# Paired replacements in a minibinder for an RPW8 domain-containing protein

An arginine stands out in this binding site: it carries a positive charge in a surface that is otherwise rich in leucine and isoleucine. The target is an RPW8 domain-containing protein from *Ziziphus jujuba*, and the binder is a 67-residue minibinder.

Target sequence: MALVAAFGLLFDAVRDVNNNTSKFKFQLKRIKGKLEALDPLIKQIKEFDSELDLQKWEARDFEEQMTEGERVVRFCPQLHLWNIRKKHHCTEKLLELDESLKRLMQILQIQIIRDLKETLILTNDIHRKIMGIRK

Starting binder: DDPEEKLVKPYKKLLKLLEKIEDFDDDDDDDDDVEVFKLTAEMFKVVKELKKYIEYLLEKNEKAASQ

Predicted starting complex, target first:
Amino acid sequence: MALVAAFGLLFDAVRDVNNNTSKFKFQLKRIKGKLEALDPLIKQIKEFDSELDLQKWEARDFEEQMTEGERVVRFCPQLHLWNIRKKHHCTEKLLELDESLKRLMQILQIQIIRDLKETLILTNDIHRKIMGIRK
Amino acid sequence: DDPEEKLVKPYKKLLKLLEKIEDFDDDDDDDDDVEVFKLTAEMFKVVKELKKYIEYLLEKNEKAASQ
Repeated sequence: MALVAAFGLLFDAVRDVNNNTSKFKFQLKRIKGKLEALDPLIKQIKEFDSELDLQKWEARDFEEQMTEGERVVRFCPQLHLWNIRKKHHCTEKLLELDESLKRLMQILQIQIIRDLKETLILTNDIHRKIMGIRK
Repeated sequence: DDPEEKLVKPYKKLLKLLEKIEDFDDDDDDDDDVEVFKLTAEMFKVVKELKKYIEYLLEKNEKAASQ
């Protein structure tokens, strides 16, 4: 299953569940915010495209985490409130999902900023040597 | 095409976006992590467009130099 497909299923699950329950609202709101921020960039990713330098094992790990995240997001709000151990388990799983999304955002940010800096250098070089364009 | 539109304006836009990101490094809360990432995604889009034009210019210039 491709990373983009797993992301879409998780996004839909969070949107659907966040509208229908008061349980885990804080955790789901944080997760929803990160998914909304990632969505425009993920839609530009072609499967295993070299534009974003995710190694194949990292992409598969994130795909697995998003697939498990979808299951947790859909399942945990259905639990009875009197089971405190199950509530703590679900909170822990939602925190793990939130941290996984944060890590993905950090990896992508580092790569994009690196790529930007390389492009600025190349642009300056072209400006001086080939086009003669001055600011 | 027009170098002002295809090279200079995107270059300046990237510099402005980078400056905005540096402003968020000012000890702000978790909410700003999402906003900083949105700026990063905008940078990605502009970088892709600029790289395509740069590759076009480099290929064009190599052909002229070889003749």

The arginine is target Arg30, which the binder met with a salt bridge from Asp30. Most of the remaining interface was hydrophobic. Helix 1 of the binder lay against target residues such as Leu116, Leu120 and Thr123, while Phe37 and Phe44 on helix 2 reached target Leu41 and Ile112, among others.

Every verdict on binding below is a prediction based on rating a modelled interface; structures and outcomes alike were computed, not measured. Each step tested two replacements on the parent, the best design so far, and a pair was carried forward only if it was predicted to improve on that parent.

## Step 1: threonine in place of Leu7, asparagine in place of Lys48

Threonine in place of Leu7 (helix 1) and asparagine in place of Lys48 (helix 2) made predicted binding much weaker, so the parent stayed. Leu7 had packed against target Thr123, whereas Lys48 had only light contact with target Gln44 and Glu51. The variant could not be placed reliably, so its new contacts cannot be read. Swapping a hydrophobic side chain for a smaller polar one at position 7 may have contributed.

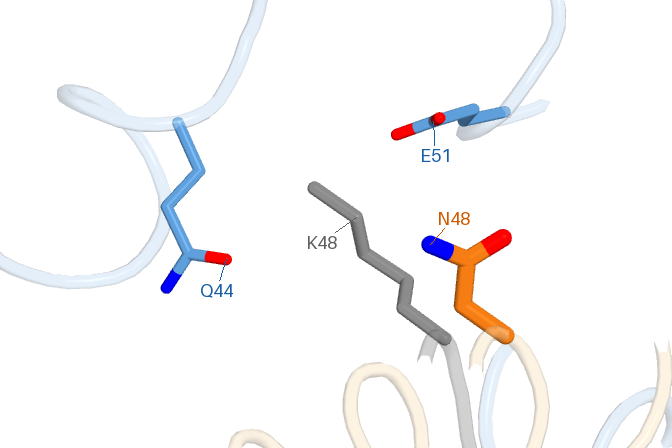
Asparagine in place of Lys48, laid onto the earlier design's pose, with target Gln44 and Glu51; the old side chain is gray, the new one orange and the target's residues blue. Only one of the repeated predictions is pictured each time, with dashes for its possible hydrogen bonds; some don't hold up in repeat predictions, and the text doesn't count them.

## Step 2: methionine in place of Lys38, alanine in place of Phe44

Methionine in place of Lys38 and alanine in place of Phe44, both on helix 2, were disfavored by the calculation, and the parent was kept. Met38 still touched target Ala37, as Lys38 had. Phe44 had packed on target Leu41, Gln44, Leu52 and Ile112; Ala44 kept only Ile112. The binder also shifted, and Ile54 lost target Leu122. The small alanine probably left too little hydrophobic surface in contact.

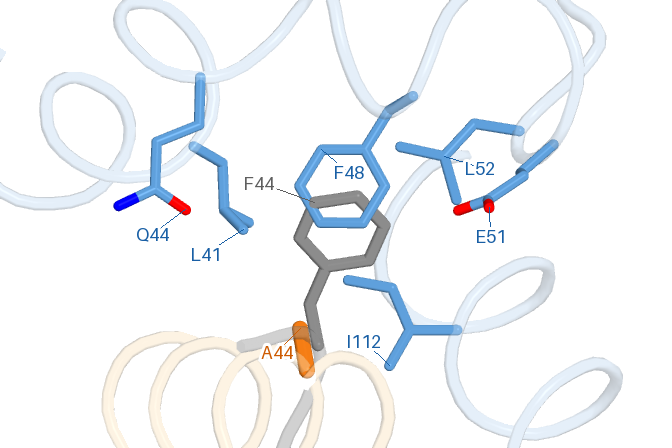
Alanine in place of Phe44, with target Leu41, Gln44, Phe48, Glu51, Leu52 and Ile112.

## Step 3: leucine in place of Phe37, tyrosine in place of Lys48

With leucine in place of Phe37 and tyrosine in place of Lys48, both on helix 2, predicted affinity fell sharply. The parent remained. Its Phe37 packed on target Ala37, Leu38, Leu41, Met105 and Leu108, a wholly hydrophobic set. No trustworthy placement of the variant emerged, so the contacts cannot explain the drop or divide it between the two positions.

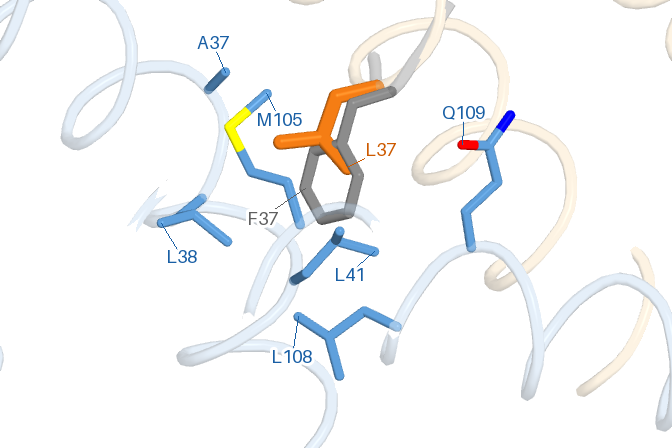
Leucine in place of Phe37, with target Ala37, Leu38, Leu41, Met105, Leu108 and Gln109.

## Step 4: isoleucine in place of Val47, histidine in place of Lys48

Isoleucine in place of Val47 and histidine in place of Lys48, neighbors on helix 2, gave stronger predicted binding, and the pair became the new parent. Ile47 kept target Leu116 and Thr119 and added Asp115. His48 packed on target Phe48, which Lys48 had not done. Phe44 gained target Ile45 and Phe48, while Lys51 lost its packing on Thr119. An aromatic ring beside target Phe48 is a plausible source of the gain, but the two replacements were not separated.

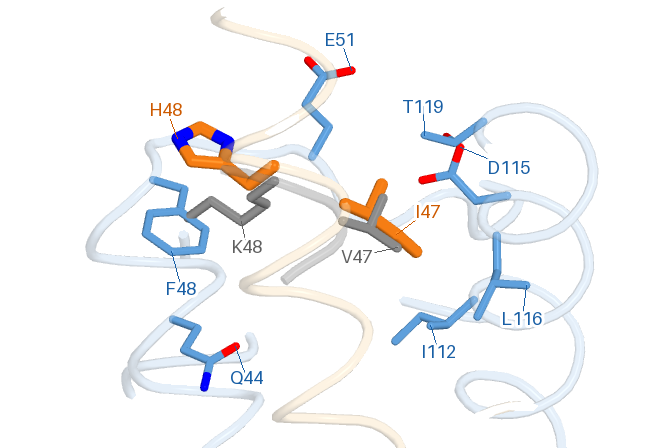
Isoleucine in place of Val47 and histidine in place of Lys48, with target Gln44, Phe48, Glu51, Ile112, Asp115, Leu116 and Thr119.

## Step 5: leucine in place of Phe37, valine in place of Leu50

Leucine in place of Phe37 and valine in place of Leu50, both on helix 2, had a large negative predicted effect, leaving the parent unchanged. Leu37 held most of the phenylalanine's contacts, exchanging target Leu108 for Gln109, and Val50 stayed on target Thr119. Elsewhere, Ile47 lost Thr119 and Ile54 lost Thr123, while Val36 gained Gln109. These modest changes do not account for so large a drop.

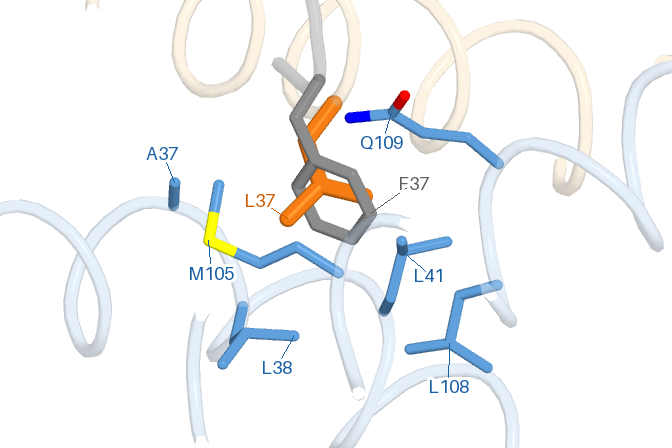
Leucine in place of Phe37, with target Ala37, Leu38, Leu41, Met105, Leu108 and Gln109.

## Step 6: methionine in place of Phe37, glutamate in place of Ala64

Methionine in place of Phe37 and glutamate in place of Ala64, both on helix 2, were favored by the calculation and carried forward as the new parent. Met37 touched only target Ala37 and Met105, fewer residues than Phe37 had. Around it, however, Ile21 and Val36 gained target Gln109, and Asp33 gained Met105. Position 64 had no steady target contact before or after. Methionine is hydrophobic and flexible, which may have let its neighbors settle closer, although a contribution from Glu64 cannot be excluded.

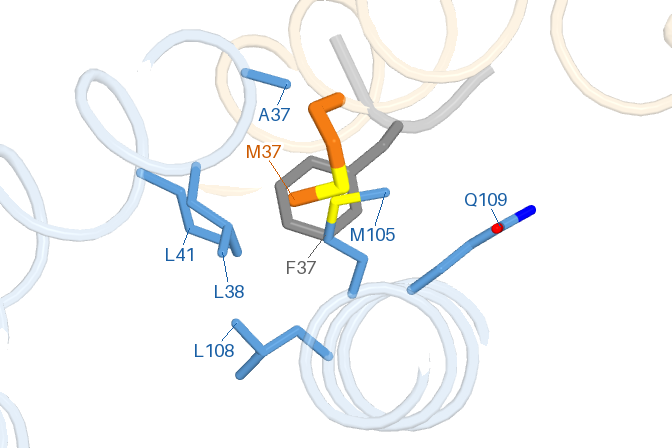
Methionine in place of Phe37, with target Ala37, Leu38, Leu41, Met105, Leu108 and Gln109.

## Step 7: arginine in place of Tyr11, isoleucine in place of Glu22

Arginine in place of Tyr11 and isoleucine in place of Glu22, both on helix 1, reduced predicted binding, so the parent stood. Tyr11 had packed on target Leu120 and Thr123. Arg11 kept both, added Asn124, and formed hydrogen bonds to Thr123 and to the backbone of Leu120. Position 22 made no steady contact in either design. The loss is therefore not explained at the replaced positions; it may reflect hydrophobic packing lost nearby, where Leu18 left target Lys117 and Ile21 left Gln109 and Ile113.

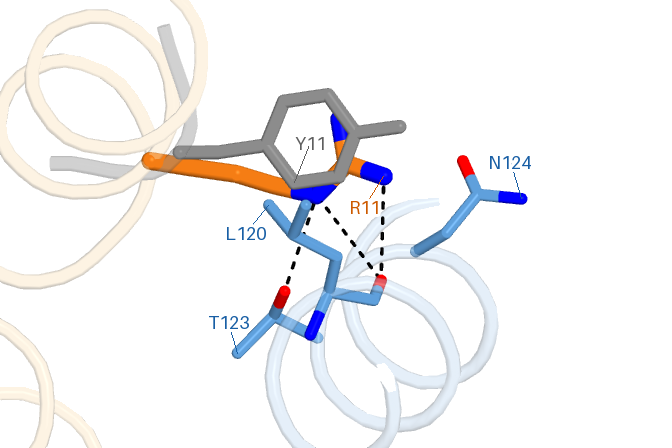
Arginine in place of Tyr11, with target Leu120, Thr123 and Asn124.

## Step 8: isoleucine in place of Leu18, tyrosine in place of Leu58

Isoleucine in place of Leu18 (helix 1) and tyrosine in place of Leu58 (helix 2) left predicted binding far weaker, and the parent was retained. Ile18 kept target Leu116 but lost Lys117. Tyr58 made only glancing contact with target Leu122 and Ile126. Leu15 lost Leu120, and Ile21 lost Gln109 and Ile113, while Met37 gained Gln109 and Leu57 gained Ile126. Weaker hydrophobic packing along helix 1 is a likely factor, but either replacement could have caused it.

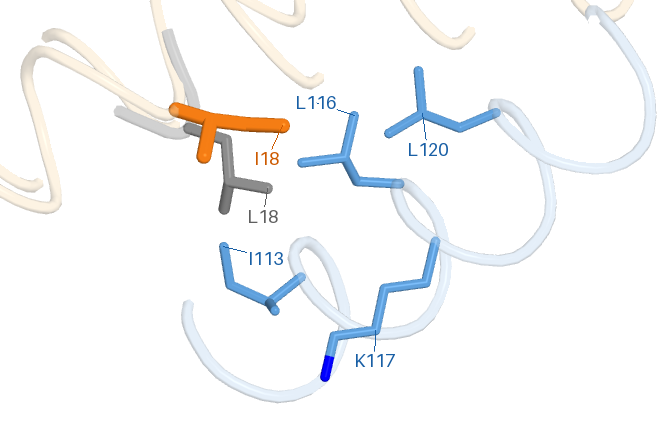
Isoleucine in place of Leu18, with target Ile113, Leu116, Lys117 and Leu120.

## Step 9: phenylalanine in place of Tyr11, leucine in place of Phe44

For phenylalanine in place of Tyr11 (helix 1) and leucine in place of Phe44 (helix 2), predicted affinity fell by a large margin; the parent was kept. Phe11 preserved the tyrosine's contacts with target Leu120 and Thr123. Leu44, by contrast, held only target Leu41, giving up Gln44, Ile45, Phe48 and Ile112. Loss of the broad aromatic ring at position 44 is the likelier reason.

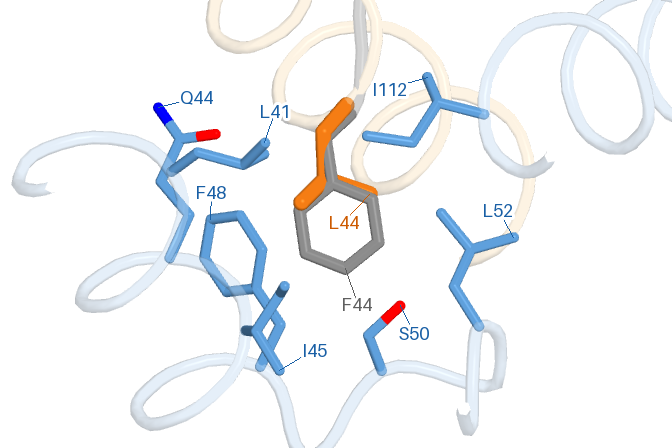
Leucine in place of Phe44, with target Leu41, Gln44, Ile45, Phe48, Ser50, Leu52 and Ile112.

## Step 10: glutamate in place of Asp30, lysine in place of His48

Glutamate in place of Asp30 and lysine in place of His48, both on helix 2, weakened predicted binding, and the parent stayed. Glu30 kept the salt bridges to target Arg30 and Lys34. Lys48 still packed on target Phe48, and Lys45 gained target Gln44. The contact list shows no clear cause, though a charged, flexible chain may suit Phe48 less well than histidine's ring.

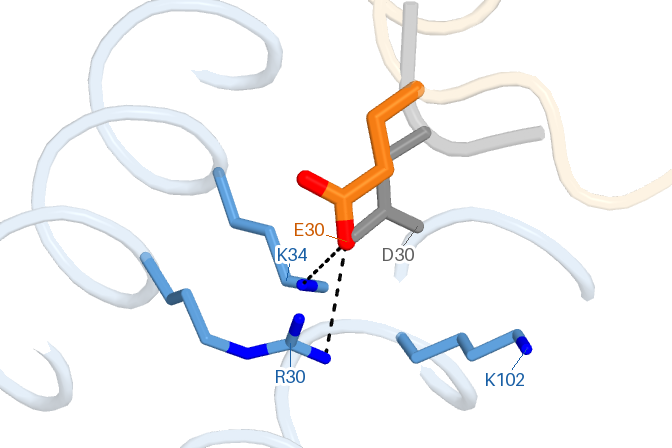
Glutamate in place of Asp30, with target Arg30, Lys34 and Lys102.

## Step 11: lysine in place of Asp30, arginine in place of Lys51

With lysine in place of Asp30 and arginine in place of Lys51, both on helix 2, predicted binding was essentially unchanged, so the parent was kept. Lys30 lost the salt bridges to target Arg30 and Lys34, as expected when like charges meet. Arg51 exchanged the salt bridge with target Asp115 for one with Glu118, and added hydrogen bonds to Thr119 and to the backbone of Asp115. These new polar contacts may have offset the loss at position 30.

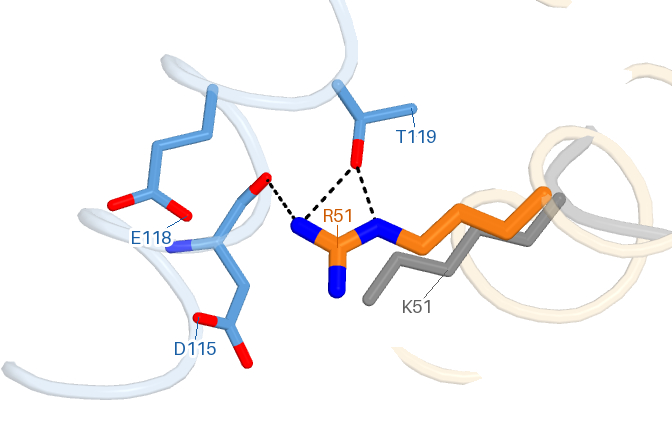
Arginine in place of Lys51, with target Asp115, Glu118 and Thr119.

## Step 12: glutamine in place of Tyr11, glutamine in place of Val36

Glutamine in place of Tyr11 (helix 1) and glutamine in place of Val36 (helix 2) produced no real change in predicted affinity, and the parent remained. Gln11 still packed on target Leu120 and formed hydrogen bonds to Thr123 and Asn124. Gln36 replaced hydrophobic packing on target Gln109 with a hydrogen bond. Thr40 gained Gln109, while Leu18 lost Lys117. Polar contacts apparently compensated for the hydrophobic ones given up.

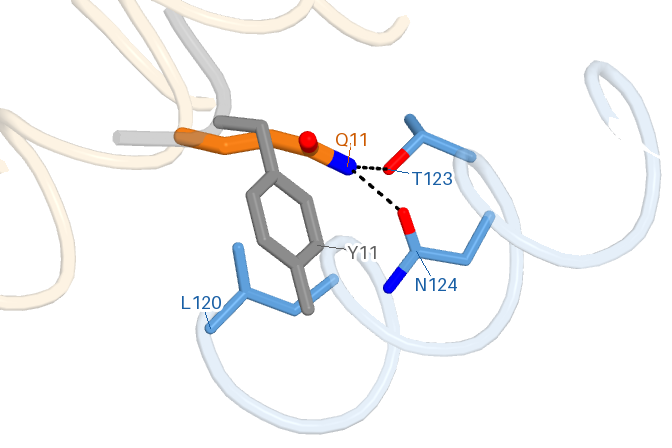
Glutamine in place of Tyr11, with target Leu120, Thr123 and Asn124.

## Step 13: phenylalanine in place of Leu15, valine in place of Ile47

Phenylalanine in place of Leu15 (helix 1) and valine in place of Ile47 (helix 2) were strongly disfavored by the calculation, so the parent stood. Leu15 had packed on target Leu120, and Ile47 on Asp115, Leu116 and Thr119. The model gave no dependable position for the variant. The bulkier Phe15 may have been hard to accommodate, but the contacts cannot confirm this.

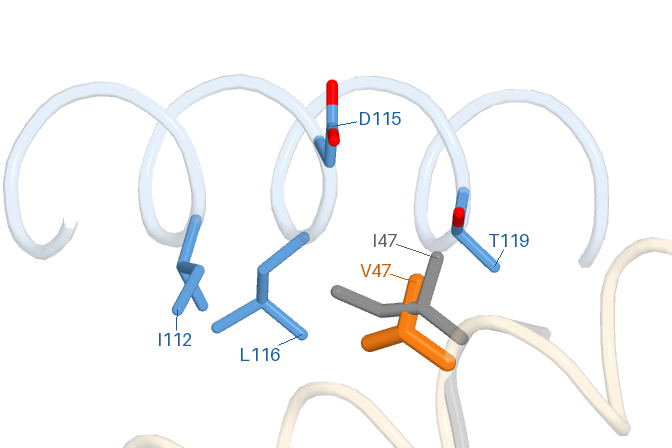
Valine in place of Ile47, with target Ile112, Asp115, Leu116 and Thr119.

## Step 14: methionine in place of Leu14, proline in place of Asp30

Methionine in place of Leu14 (helix 1) and proline in place of Asp30 (helix 2) had a strongly negative predicted effect; the parent was retained. Met14 kept target Leu116 and Leu120 and added Thr119. Pro30, which has no charge, lost the salt bridges to Arg30 and Lys34. That loss may have contributed, but Lys30 lost them too in step 11 without a net penalty, so the contacts leave the size of this drop unexplained.

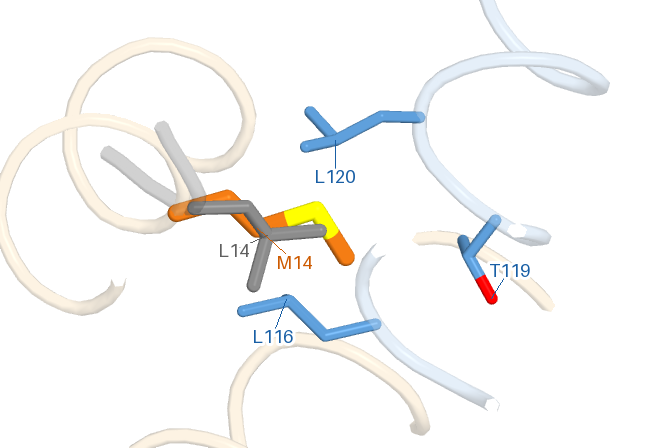
Methionine in place of Leu14, with target Leu116, Thr119 and Leu120.

## Step 15: leucine in place of Met37, threonine in place of Phe44

Leucine in place of Met37 and threonine in place of Phe44, both on helix 2, brought a large fall in predicted affinity, and the parent stayed. Leu37 touched more of the target than Met37 had, adding Leu38, Leu41 and Gln109. Thr44 kept only target Gln44. Ile21 lost Gln109 and Asp33 lost Met105. A small, partly polar side chain in place of the ring at position 44 is a probable contributor.

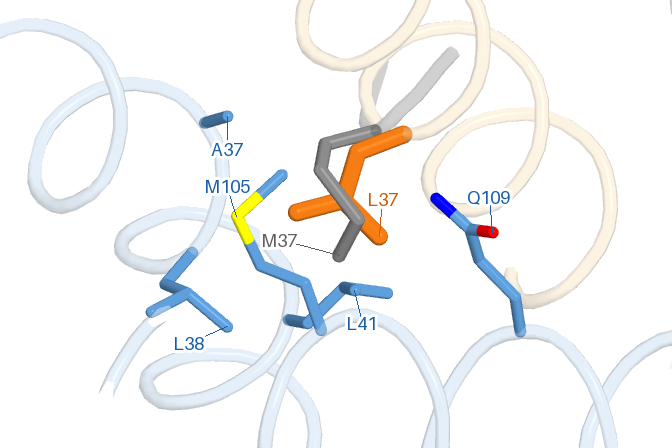
Leucine in place of Met37, with target Ala37, Leu38, Leu41, Met105 and Gln109.

## Step 16: glutamate in place of Asp30, alanine in place of Ile54

Glutamate in place of Asp30 and alanine in place of Ile54, both on helix 2, lowered predicted binding, leaving the parent in place. Glu30 kept both salt bridges but came close to target Asp98, which has the same charge. Ile54 had packed on target Leu122 and Thr123; Ala54 only grazed Leu122 and Ile126. Leu57 gained Ile126, and Asp33 lost Met105. The hydrophobic surface lost at position 54 probably mattered.

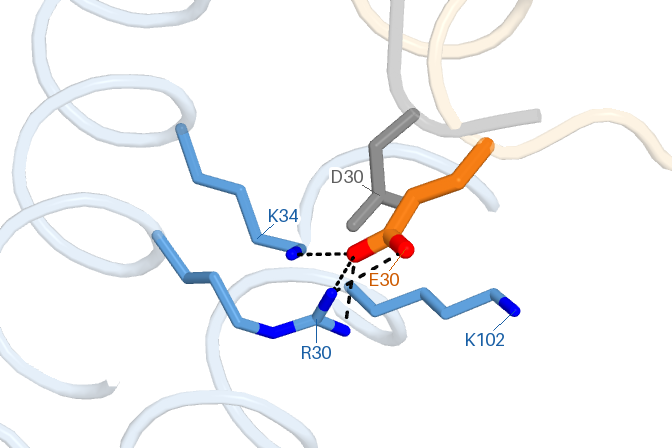
Glutamate in place of Asp30, with target Arg30, Lys34 and Lys102.

## Step 17: valine in place of Leu15, tyrosine in place of Phe44

Valine in place of Leu15 (helix 1) and tyrosine in place of Phe44 (helix 2) left predicted binding about level with the parent, which was kept. Val15 still packed on target Leu120. Tyr44 preserved all five of the phenylalanine's contacts, Leu41, Gln44, Ile45, Phe48 and Ile112, and added a hydrogen bond to target Ser50. Retaining an aromatic ring at position 44 probably explains the tolerance.

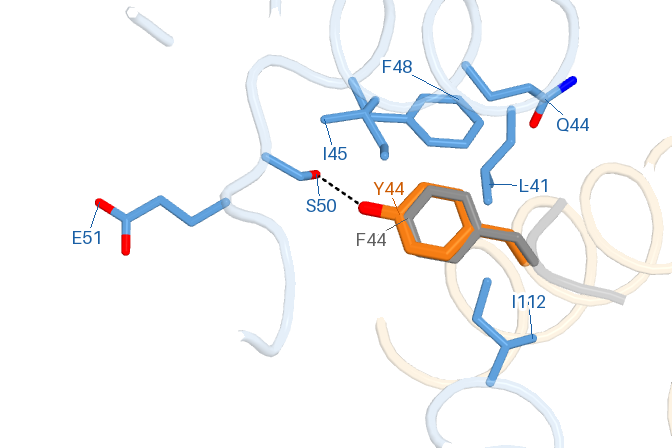
Tyrosine in place of Phe44, with target Leu41, Gln44, Ile45, Phe48, Ser50, Glu51 and Ile112.

## Step 18: asparagine in place of Tyr11, histidine in place of Thr40

Asparagine in place of Tyr11 (helix 1) and histidine in place of Thr40 (helix 2) yielded weaker predicted binding, and the parent remained. Asn11 kept target Leu120 but lost Thr123. His40 held Ile112 and added Gln109 and Ile113. Met37 gained Gln109, but Leu18 lost Leu116 and Lys117, and Ile21 lost Gln109. The reduced packing of helix 1 may outweigh the gains around His40.

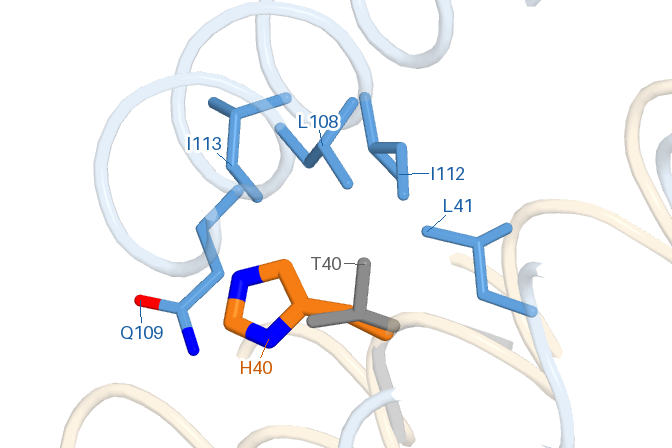
Histidine in place of Thr40, with target Leu41, Leu108, Gln109, Ile112 and Ile113.

## Step 19: glutamate in place of Asp30, glutamate in place of Leu57

Glutamate in place of Asp30 and glutamate in place of Leu57, both on helix 2, made no appreciable difference to predicted binding, so the parent was kept. Glu30 again held target Arg30 and Lys34, consistent with its unchanged charge. Glu57 packed on target Ile126 and Ile130, which Leu57 had only brushed. Leu7 gained Ile126 and Tyr11 gained Asn124, while Leu18 lost Lys117.

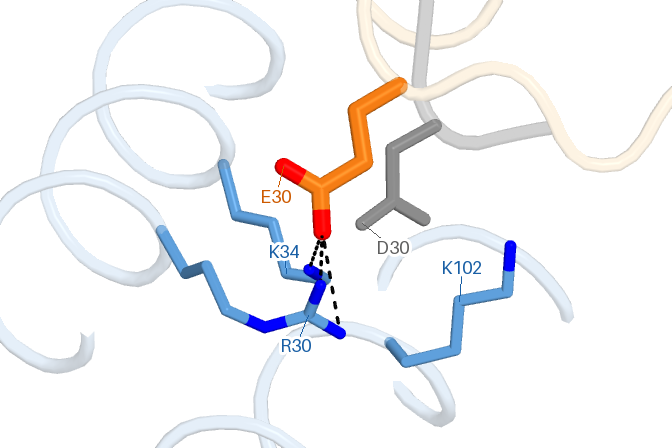
Glutamate in place of Asp30, with target Arg30, Lys34 and Lys102.

## The best design

The best design was the parent established in step 6. It differs from the starting binder by Met37, Ile47, His48 and Glu64, and its predicted binding is far stronger.

Final binder: DDPEEKLVKPYKKLLKLLEKIEDFDDDDDDDDDVEVMKLTAEMFKVIHELKKYIEYLLEKNEKEASQ

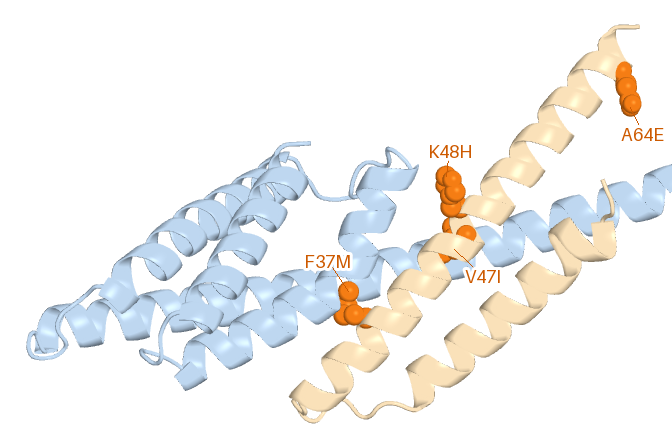
The whole final complex, with the target in pale blue, the binder in pale orange, and the side chains that differ from the start as orange spheres.

## What this target wants from a binder

The predictions favor a hydrophobic core with a few charged contacts around it. Position 44 carries the clearest lesson: it needs an aromatic ring against target Leu41, Phe48 and Ile112. Tyrosine was tolerated there, whereas alanine, leucine and threonine all appeared in weakened pairs.

At position 37, methionine is favored. Leucine is best avoided, since all three pairs containing it fell sharply, even when it touched more of the target. At position 48, histidine against target Phe48 is favored over lysine, though always with a second replacement present. Isoleucine at 47 belongs to the best design, but its own share is unresolved.

Helix 1 should keep its hydrophobic side chains at 7, 14, 15, 18 and 21 facing target Leu116, Leu120 and their neighbors. Valine was tolerated at 15. Position 11 is more permissive: glutamine held its place, while arginine and asparagine came in weakened pairs. On helix 2, isoleucine at 54 is preferable to alanine.

Charge is a secondary matter. An acid at 30 suits target Arg30 and Lys34, and aspartate or glutamate can supply it, yet lysine was tolerated alongside Arg51. A positive side chain at 51 suits the acidic Asp115 and Glu118. Proline at 30 is a risk, although its effect was never isolated. Above all, a longer contact list did not guarantee stronger predicted binding.